Let's start with the surface this antibody covers. It is a patch of helices and connecting loops on the UPF0235 protein F2789_15115, from an Actinomycetes bacterium, and it mixes arginines, acidic residues, nonpolar side chains and exposed backbone. Every structure and outcome here is a computed prediction, and none comes from an assay.

Here is the target: MTVDLITAVDGGVLLAVYVQPGAKRNAAVGLHDGALKLAVAAPPREGAANEAVVRLVAELFGVARRQVELVSGGLSRHKRIAVSSISVADAQGVLAAFFPPK

And here is the starting antibody Fv: VH: EVKLVESGEGLVKPGGSLKLSCAASGFTPRIYGESWVRQTPEKRLDWVAYIRHNGGITYYADTVKGRFTISRDNARNTLYLQMSSLKSEDTAMYYCTRLQYEGGYLIIDVWGTGTTVTVSS VL: DIVMTQSQKFMSTSVGDRVSVTCKASQNIEKDLAWYQQKSGQSPKVVIYSANQRYSGVPDRFTGSGSGTDFTLTISNVQSEDLAEYFCHQQYDMLSTFGGGTKLEIK

Folding the sequences together gives this model.
């Protein structure tokens, strides 16, 4: 169930994301069933939440808007987000704070 | 208040090397990346290189790839640009910059004072 | 590469005038466009981000507009301290690019 938080794809990585809309702030807040849990402050309109998620992912990775694409899950809290021109190792380094120590 | 101060200015012959440093002081609650931007004698601004603040993710302009290396030393709070195989077209004022997200958009919110690199025979 | 074009290299104005500086992107960059002001002998400073948002401390007389490919910086009631070179900058791509600059001069 925790497999595939980060998947290598041609030219980048694919992230499994779970979105909690209606939050007070945009933030990464942990894991939800192995997916990266993102809280977004967007209103409960579909397009606004998706835009907020894409911008938050770009911010978390410190990459440009062009590198981030919603691949699937536009109508779902469970989304797949591509981040281009980074490696799996880079993505693991960015997300290291969300992997609890054993 | 964040201040960025570059050093390492020099006059170098083509093919030479030079290392620039950028010392940062002050605190900002969000630091996502740092860059080097240069301004040519014709006043054109060219982005040179980017490093994500925690390291690990770097990007280079095609004109400097393979010749320049951006890095940082977190203990010293210092950004570096190692330049090799210098060409006359690398002559410029070099600024270090801090990047921050403002309203979900990446911007350069702090520019250094600049340091001059001259590549001439 | 995304080419940013400022077709006017120089613009002349007088204190109190209204002036518009234009910038065109070679492809759609959404609203990932900022304007930087550079006074003689100084480093650039951001004045507008997200195409139309004023950065903190920037006077209301600076306004930005546009999205996609066509962008405008408008300065109303120009003051002497506004005389500078203005650069647009896209950061839609990490290979970011600046416009060639527009130098605002006094008549």

Binder residues carry HC or LC, for heavy or light chain, and each chain is numbered sequentially as shown. Residues without either label belong to the target.

## Mutant 1: LC position 91

Swapped into the starting sequence, our first working design, LC Q91M makes little difference to predicted binding. LC Gln91, in CDR-L3, only grazes Ala64, and methionine brushes Ala64 and Arg65. With so little contact, polarity probably matters little here. We keep the glutamine.

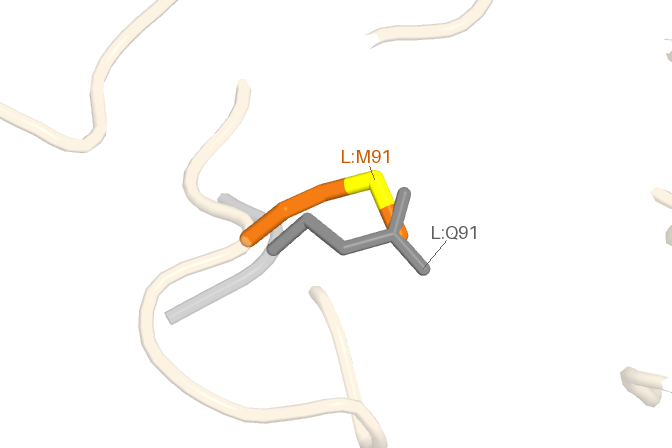
LC Q91M, with the old side chain gray and the new one orange; target residues, blue in these close-ups, are too distant to appear here. Only one of the repeated predictions is pictured each time, with dashes for its possible hydrogen bonds; a bond that most other predictions lack is treated as absent in the text.

## Mutant 2: Two HC tyrosines

The HC Y59R/Y101L mutant should bind far less avidly than the working design, and it has no reliable modelled pose. HC Tyr59, in CDR-H2, hydrogen-bonds to Gln67 and the Ser85 backbone. HC Tyr101, in CDR-H3, lies against Ala58 and Glu59 and hydrogen-bonds to the backbone of Ala58 and Val63. Both rings go at once, so we can't divide the blame.

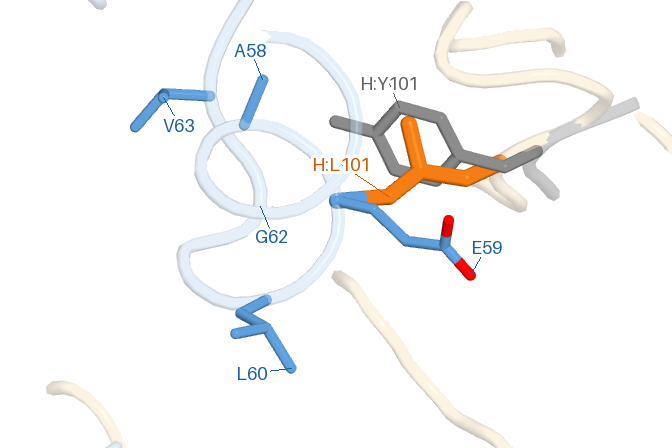
HC Y101L beside target Ala58, Glu59, Gly62 and Val63.

## Mutant 3: HC 30 and LC 93

If we make HC R30W with LC D93T, we expect much worse binding. No convincing complex emerges. HC Arg30 has no lasting target contact, whereas LC Asp93 forms a salt bridge with Arg66. Neutral threonine can't replace that charge, which is the likelier explanation, though the bulky tryptophan may contribute.

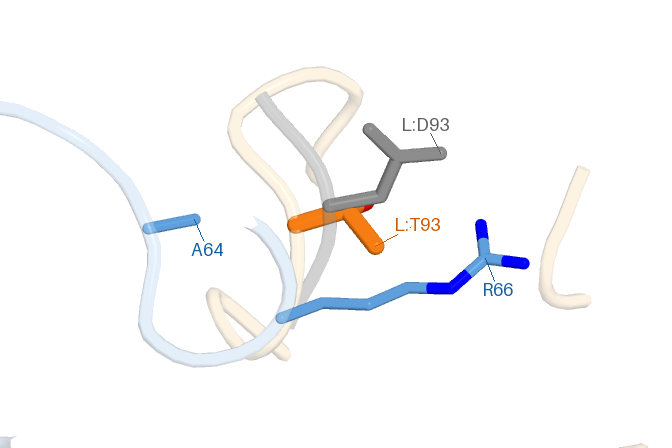
LC D93T near target Ala64 and Arg66.

## Mutant 4: HC 59 and the light-chain loops

The model says HC Y59R with LC E30L/D32E/Y92P greatly weakens the interface, leaving the pose uncertain. In the working design, LC Glu30 pairs with Arg55 and Arg65, and LC Asp32 with Arg55. LC Tyr92 rests against Arg65 and Arg66, and its backbone hydrogen-bonds to that of Arg66. Leucine removes a charge, proline constrains the backbone, and the new arginine replaces a contacting ring. Any of these could hurt.

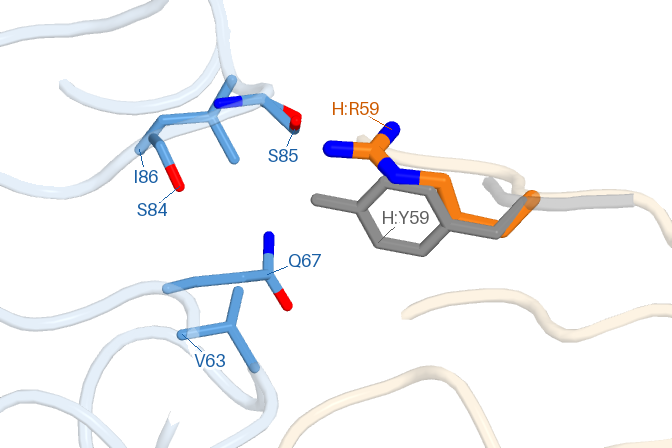
HC Y59R laid onto the earlier pose, near target Gln67, Ser85 and Ile86.

## Mutant 5: HC 104 and LC 92

HC G104V with LC Y92T leaves the predicted hold on the target far looser, with no trustworthy pose. HC Gly104 only skims Arg55, and branched valine may restrict its loop. Threonine also offers Arg65 and Arg66 much less surface than the LC Tyr92 ring. We can't separate the two effects.

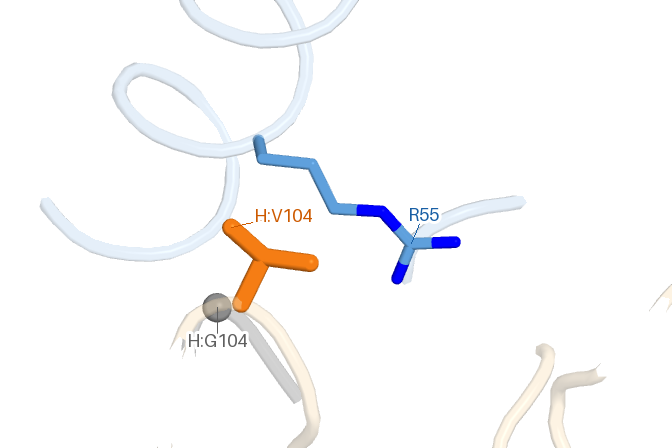
HC G104V laid onto the earlier pose, beside target Arg55.

## Mutant 6: HC position 52

Introduced on its own, HC R52M severely impairs predicted binding, and the binder no longer docks convincingly. HC Arg52, in CDR-H2, hydrogen-bonds to the backbone of Leu60 and Phe61 while leaning on Phe61 and Val94. Those backbone groups lie at the end of a helix, where exposed carbonyls welcome a positive donor. Methionine is long and flexible too, so the missing guanidinium group is probably what matters.

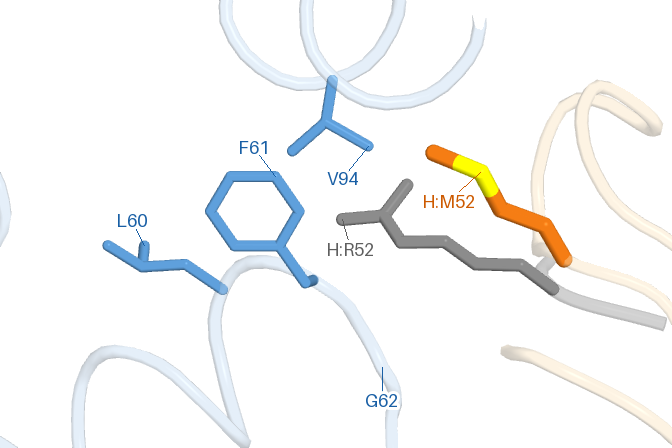
HC R52M laid onto the earlier pose, near target Leu60, Phe61, Gly62 and Val94.

## Mutant 7: Across the heavy-chain loops

The HC R30H/R52M/Y59N/Y101N mutant is expected to bind far less avidly, and its placement is unresolved. It includes R52M, which was damaging alone. The asparagines are also probably too short to reach the partners of HC Tyr59 and HC Tyr101. We learn nothing separate about the histidine.

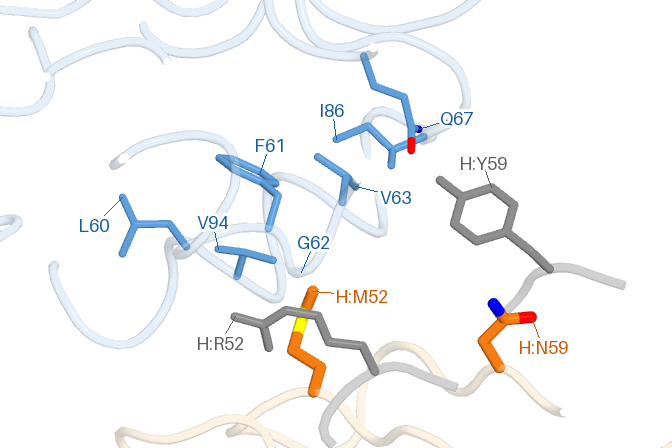
HC R52M/Y59N near target Leu60, Phe61, Gln67 and Ile86.

## Mutant 8: HC 30, 32 and 56 with LC 32

With HC R30Y/Y32E/G56L and LC D32E, the binder is predicted to bind worse. LC Glu32 preserves the Arg55 salt bridge and reaches Arg65, and HC Tyr105 gains a hydrogen bond to Arg55. HC Tyr30 stays out of contact, HC Glu32 grazes Glu59 and Gly62, and HC Leu56 skims Asp90 as glycine did.

The losses are in CDR-H2: HC Arg52 leaves Val94, HC Ile57 leaves Ile86, and HC Tyr59 loses its bond to the Ser85 backbone. These may outweigh the gains, though we can't trace them to one edit.

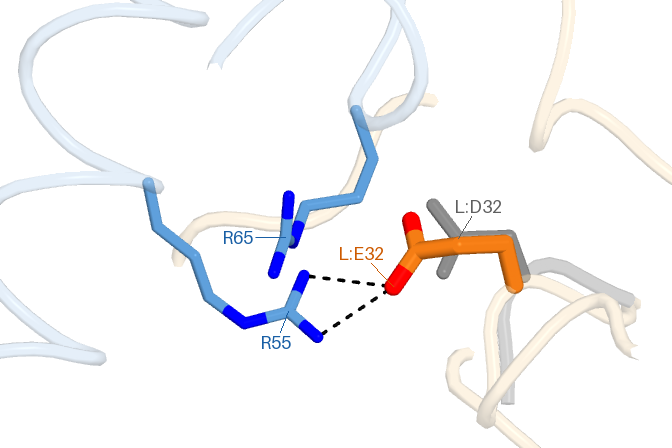
LC D32E with target Arg55 and Arg65.

## Mutant 9: HC positions 101 and 105

In the model, HC Y101L/Y105E weakens the interface drastically, and no dependable pose remains. HC Tyr105 lies against Arg55, so glutamate might seem a natural partner. But that arginine already pairs with light-chain acids, and the mutant also gives up the ring over Ala58 and Glu59. Lost aromatic surface is a plausible cause.

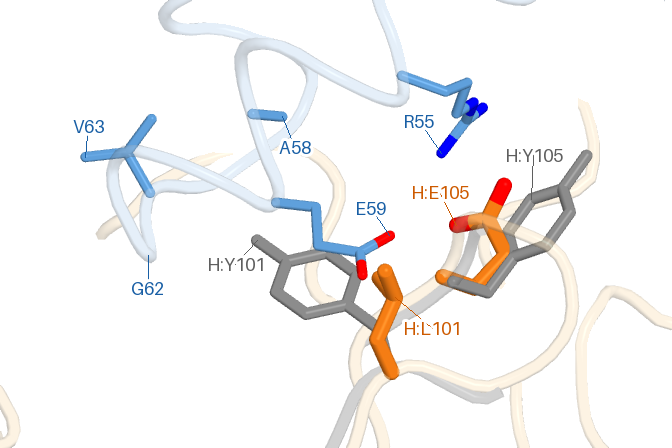
HC Y101L/Y105E laid onto the earlier pose, near target Arg55, Ala58 and Glu59.

## Mutant 10: HC positions 101 and 105 again

HC Y101F/Y105F tightens the predicted hold on the target. HC Phe101 gives up tyrosine's backbone hydrogen bonds but still covers Ala58 and Glu59, and now meets Gly62. HC Phe105 stays against Arg55. The rings seem to matter more than their hydroxyls, although the contacts don't show why the pair improves. This becomes the working design.

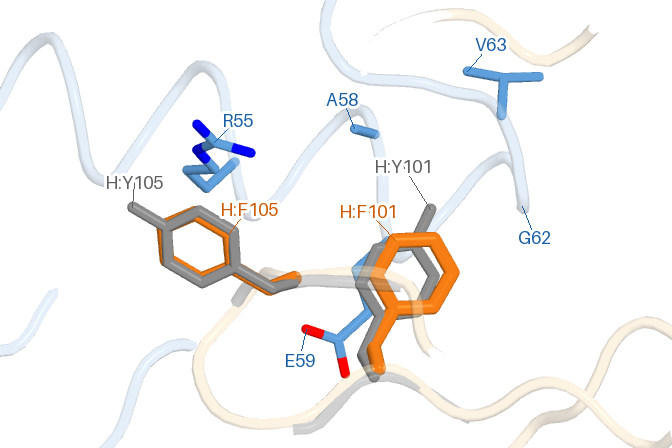
HC Y101F/Y105F with target Arg55, Ala58, Glu59 and Gly62.

## Mutant 11: HC position 104

Placed in the new working design, HC G104L sharply reduces predicted binding and leaves the pose in doubt. HC Gly104 has only glancing contact with Arg55 and Glu59, so there is little to lose directly. Perhaps the loop, with its present neighbours, can't accommodate leucine. Glycine stays.

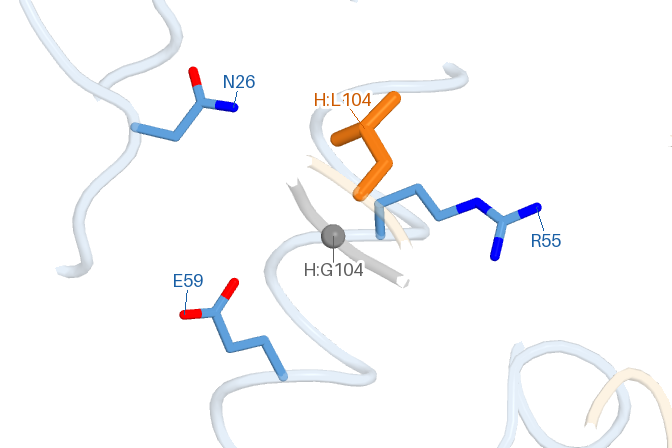
HC G104L laid onto the earlier pose, near target Asn26, Arg55 and Glu59.

## Mutant 12: HC positions 59 and 101

The HC Y59F/F101V mutant should bind much less avidly, and the model can't place it with confidence. Phenylalanine lacks the hydroxyl that HC Tyr59 can offer Gln67, while valine is probably too small to cover Ala58, Glu59 and Gly62. Either loss could be responsible.

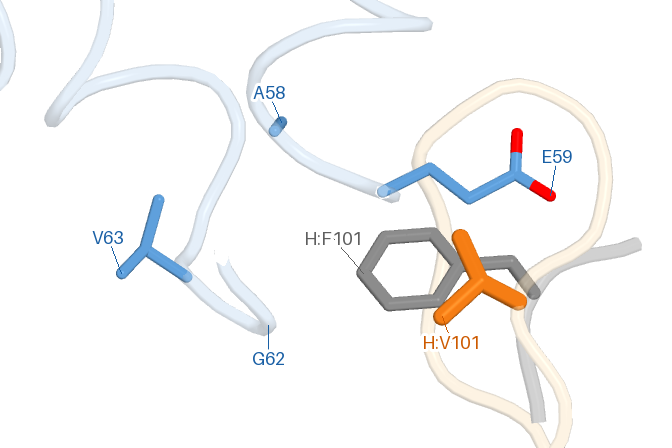
HC F101V near target Ala58, Glu59, Gly62 and Val63.

## Mutant 13: LC position 30

Make LC E30D, and we predict far worse binding. LC Glu30, in CDR-L1, forms salt bridges with Arg55 and Arg65 and nestles against the latter. Aspartate keeps Arg55 but loses Arg65, and it still sits near the like charge of Glu51. The charge is unchanged and the side chain is just one methylene shorter, so reach appears to be crucial.

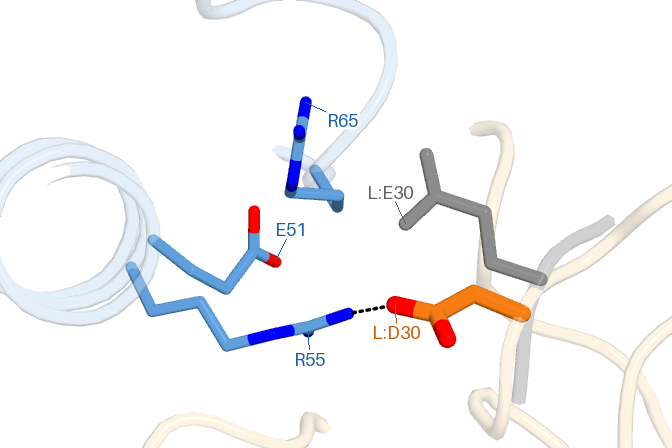
LC E30D among target Glu51, Arg55 and Arg65.

## Mutant 14: HC position 57

According to the model, HC I57L strengthens the interface. HC Ile57 touches Ile86 and Asp90, and leucine keeps only the nonpolar partner, Ile86. Meanwhile HC Arg52 gives up Val94 and the Leu60 backbone and forms a salt bridge with Asp90. Moving the side chain's branch point may free that acid for the arginine. We carry this edit forward.

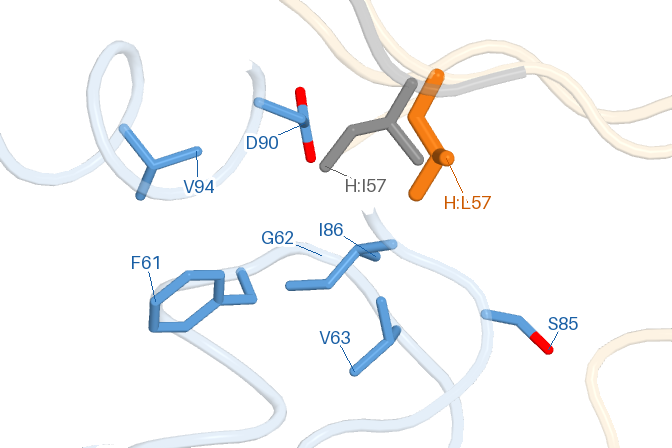
HC I57L near target Phe61, Ile86, Asp90 and Val94.

## Mutant 15: CDR-H2 and CDR-H3

HC N54D/G56I/G103N/G104L leaves the predicted grip tighter. Where glycine only skimmed Arg55, HC Leu104 now settles among Asn26, Ala52, Arg55 and Leu56. HC Asn103 makes no steady contact, HC Ile56 just brushes Asp90, and HC Asp54 brings a like charge close to that acid. HC Arg52 shifts its packing from Phe61 to Gly62, and HC Tyr59 lets go of Ser85.

The leucine's buried surface is the most visible gain, yet the same edit was very damaging in mutant 11. Its new neighbours, or the earlier HC I57L, may let it fit, so we can't credit it alone. All four edits enter the working design.

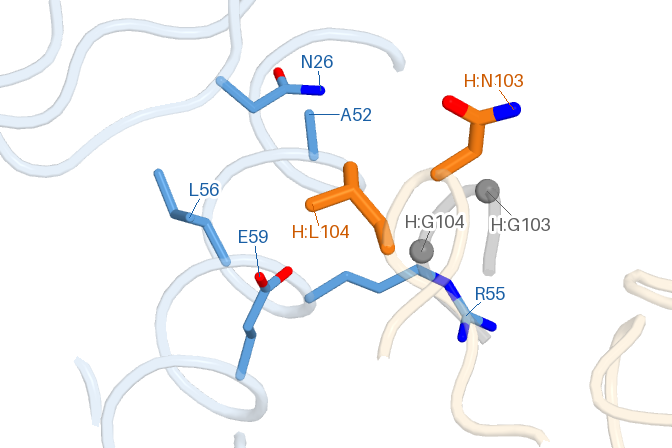
HC G103N/G104L with target Asn26, Ala52, Arg55 and Leu56.

## Mutant 16: HC 52 and LC 92

Swapped into this design, HC R52N with LC Y92H badly impairs predicted binding, and no credible pose is found. Asparagine is short and neutral, so it is unlikely to link the Phe61 backbone and Asp90 as HC Arg52 does. Histidine also shrinks the ring facing Arg65 and Arg66. The arginine is a strong suspect, given mutant 6, but both edits may count.

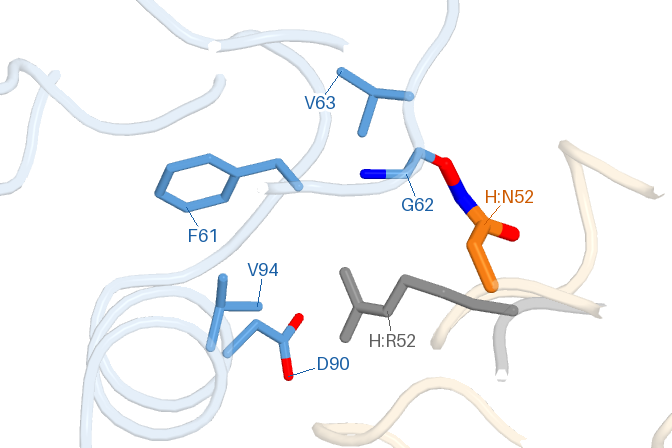
HC R52N near target Phe61, Gly62 and Asp90.

## Mutant 17: HC positions 50 and 52

The HC Y50P/R52P mutant is expected to bind far less avidly, again without a settled pose. HC Tyr50 hydrogen-bonds to the Gly62 backbone, next to where HC Arg52 meets Phe61. Proline can donate no hydrogen bond, and two so close together may also distort the strand leading into CDR-H2.

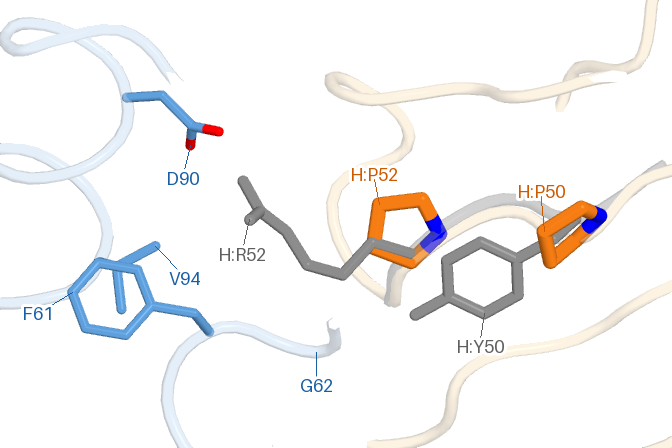
HC Y50P/R52P laid onto the earlier pose, near target Phe61, Gly62 and Asp90.

## Mutant 18: HC position 101

If HC F101Y is made, the binder should bind about equally well. Both rings cover Ala58 and Glu59, and tyrosine adds contact with Gly62 and a hydrogen bond to the Val63 backbone. That bond may only repay the cost of taking the hydroxyl out of water. We keep phenylalanine.

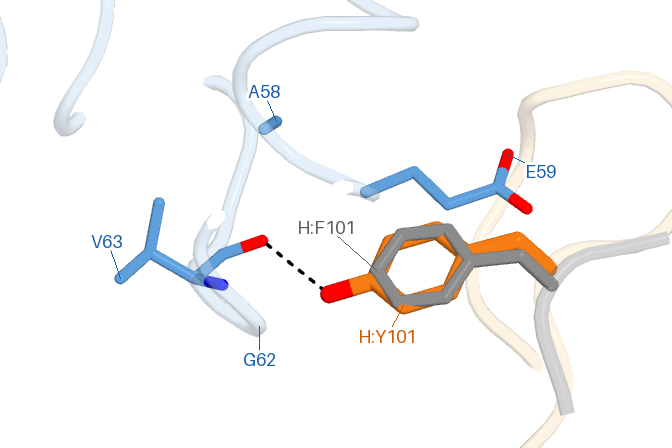
HC F101Y with target Ala58, Glu59, Gly62 and Val63.

## What this target wants

The best design is mutant 15, which carries HC N54D/G56I/I57L/Y101F/G103N/G104L/Y105F and the original light chain. Its modelled interface is confident, and it is predicted to bind far better than the start.

Here is its sequence: VH: EVKLVESGEGLVKPGGSLKLSCAASGFTPRIYGESWVRQTPEKRLDWVAYIRHDGILTYYADTVKGRFTISRDNARNTLYLQMSSLKSEDTAMYYCTRLQFENLFLIIDVWGTGTTVTVSS VL: DIVMTQSQKFMSTSVGDRVSVTCKASQNIEKDLAWYQQKSGQSPKVVIYSANQRYSGVPDRFTGSGSGTDFTLTISNVQSEDLAEYFCHQQYDMLSTFGGGTKLEIK

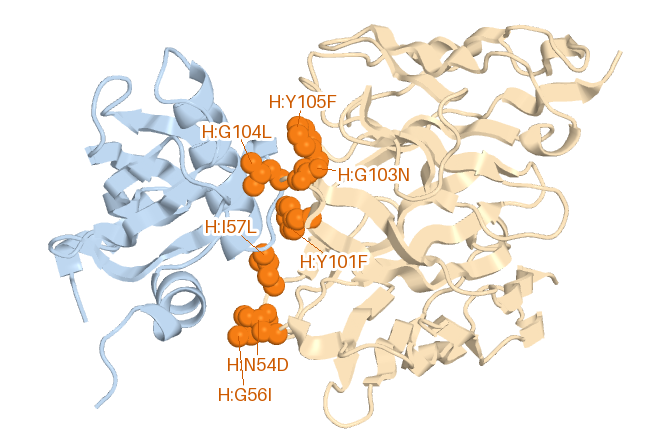
The final complex, with the target pale blue, the binder pale orange and the side chains that differ from the start as orange spheres.

Around Arg55, Arg65 and Arg66, the predictions favor acids with enough reach: LC Glu30 above all, with LC Asp32 and LC Asp93. LC Tyr92 supplies a broad ring there, and LC Gln27 hydrogen-bonds to Arg66. Next door, nonpolar LC Met94 covers Val63 and Ala64.

Along the helix bearing Arg55, Ala58 and Glu59, they favor aromatic rings at HC 101 and HC 105, with the hydroxyl optional at HC 101. Leucine at HC 104 reaches toward Ala52 and Leu56, but is favored only in the company of the other edits.

At the end of that helix and beyond, they favor hydrogen-bond donors: HC Arg52 for the Phe61 backbone and Asp90, HC Tyr50 for the Gly62 backbone, and HC Tyr59 for Gln67. HC Leu57 provides the nonpolar partner for Ile86.

The predictions argue against replacing HC Arg52, shortening LC Glu30, or enlarging HC 104 in isolation. Proline in CDR-H2, a neutral residue at LC 93, and any replacement tried for HC Tyr59 or LC Tyr92 also look risky, as does losing the ring at HC 101, though we have seen those only alongside other edits.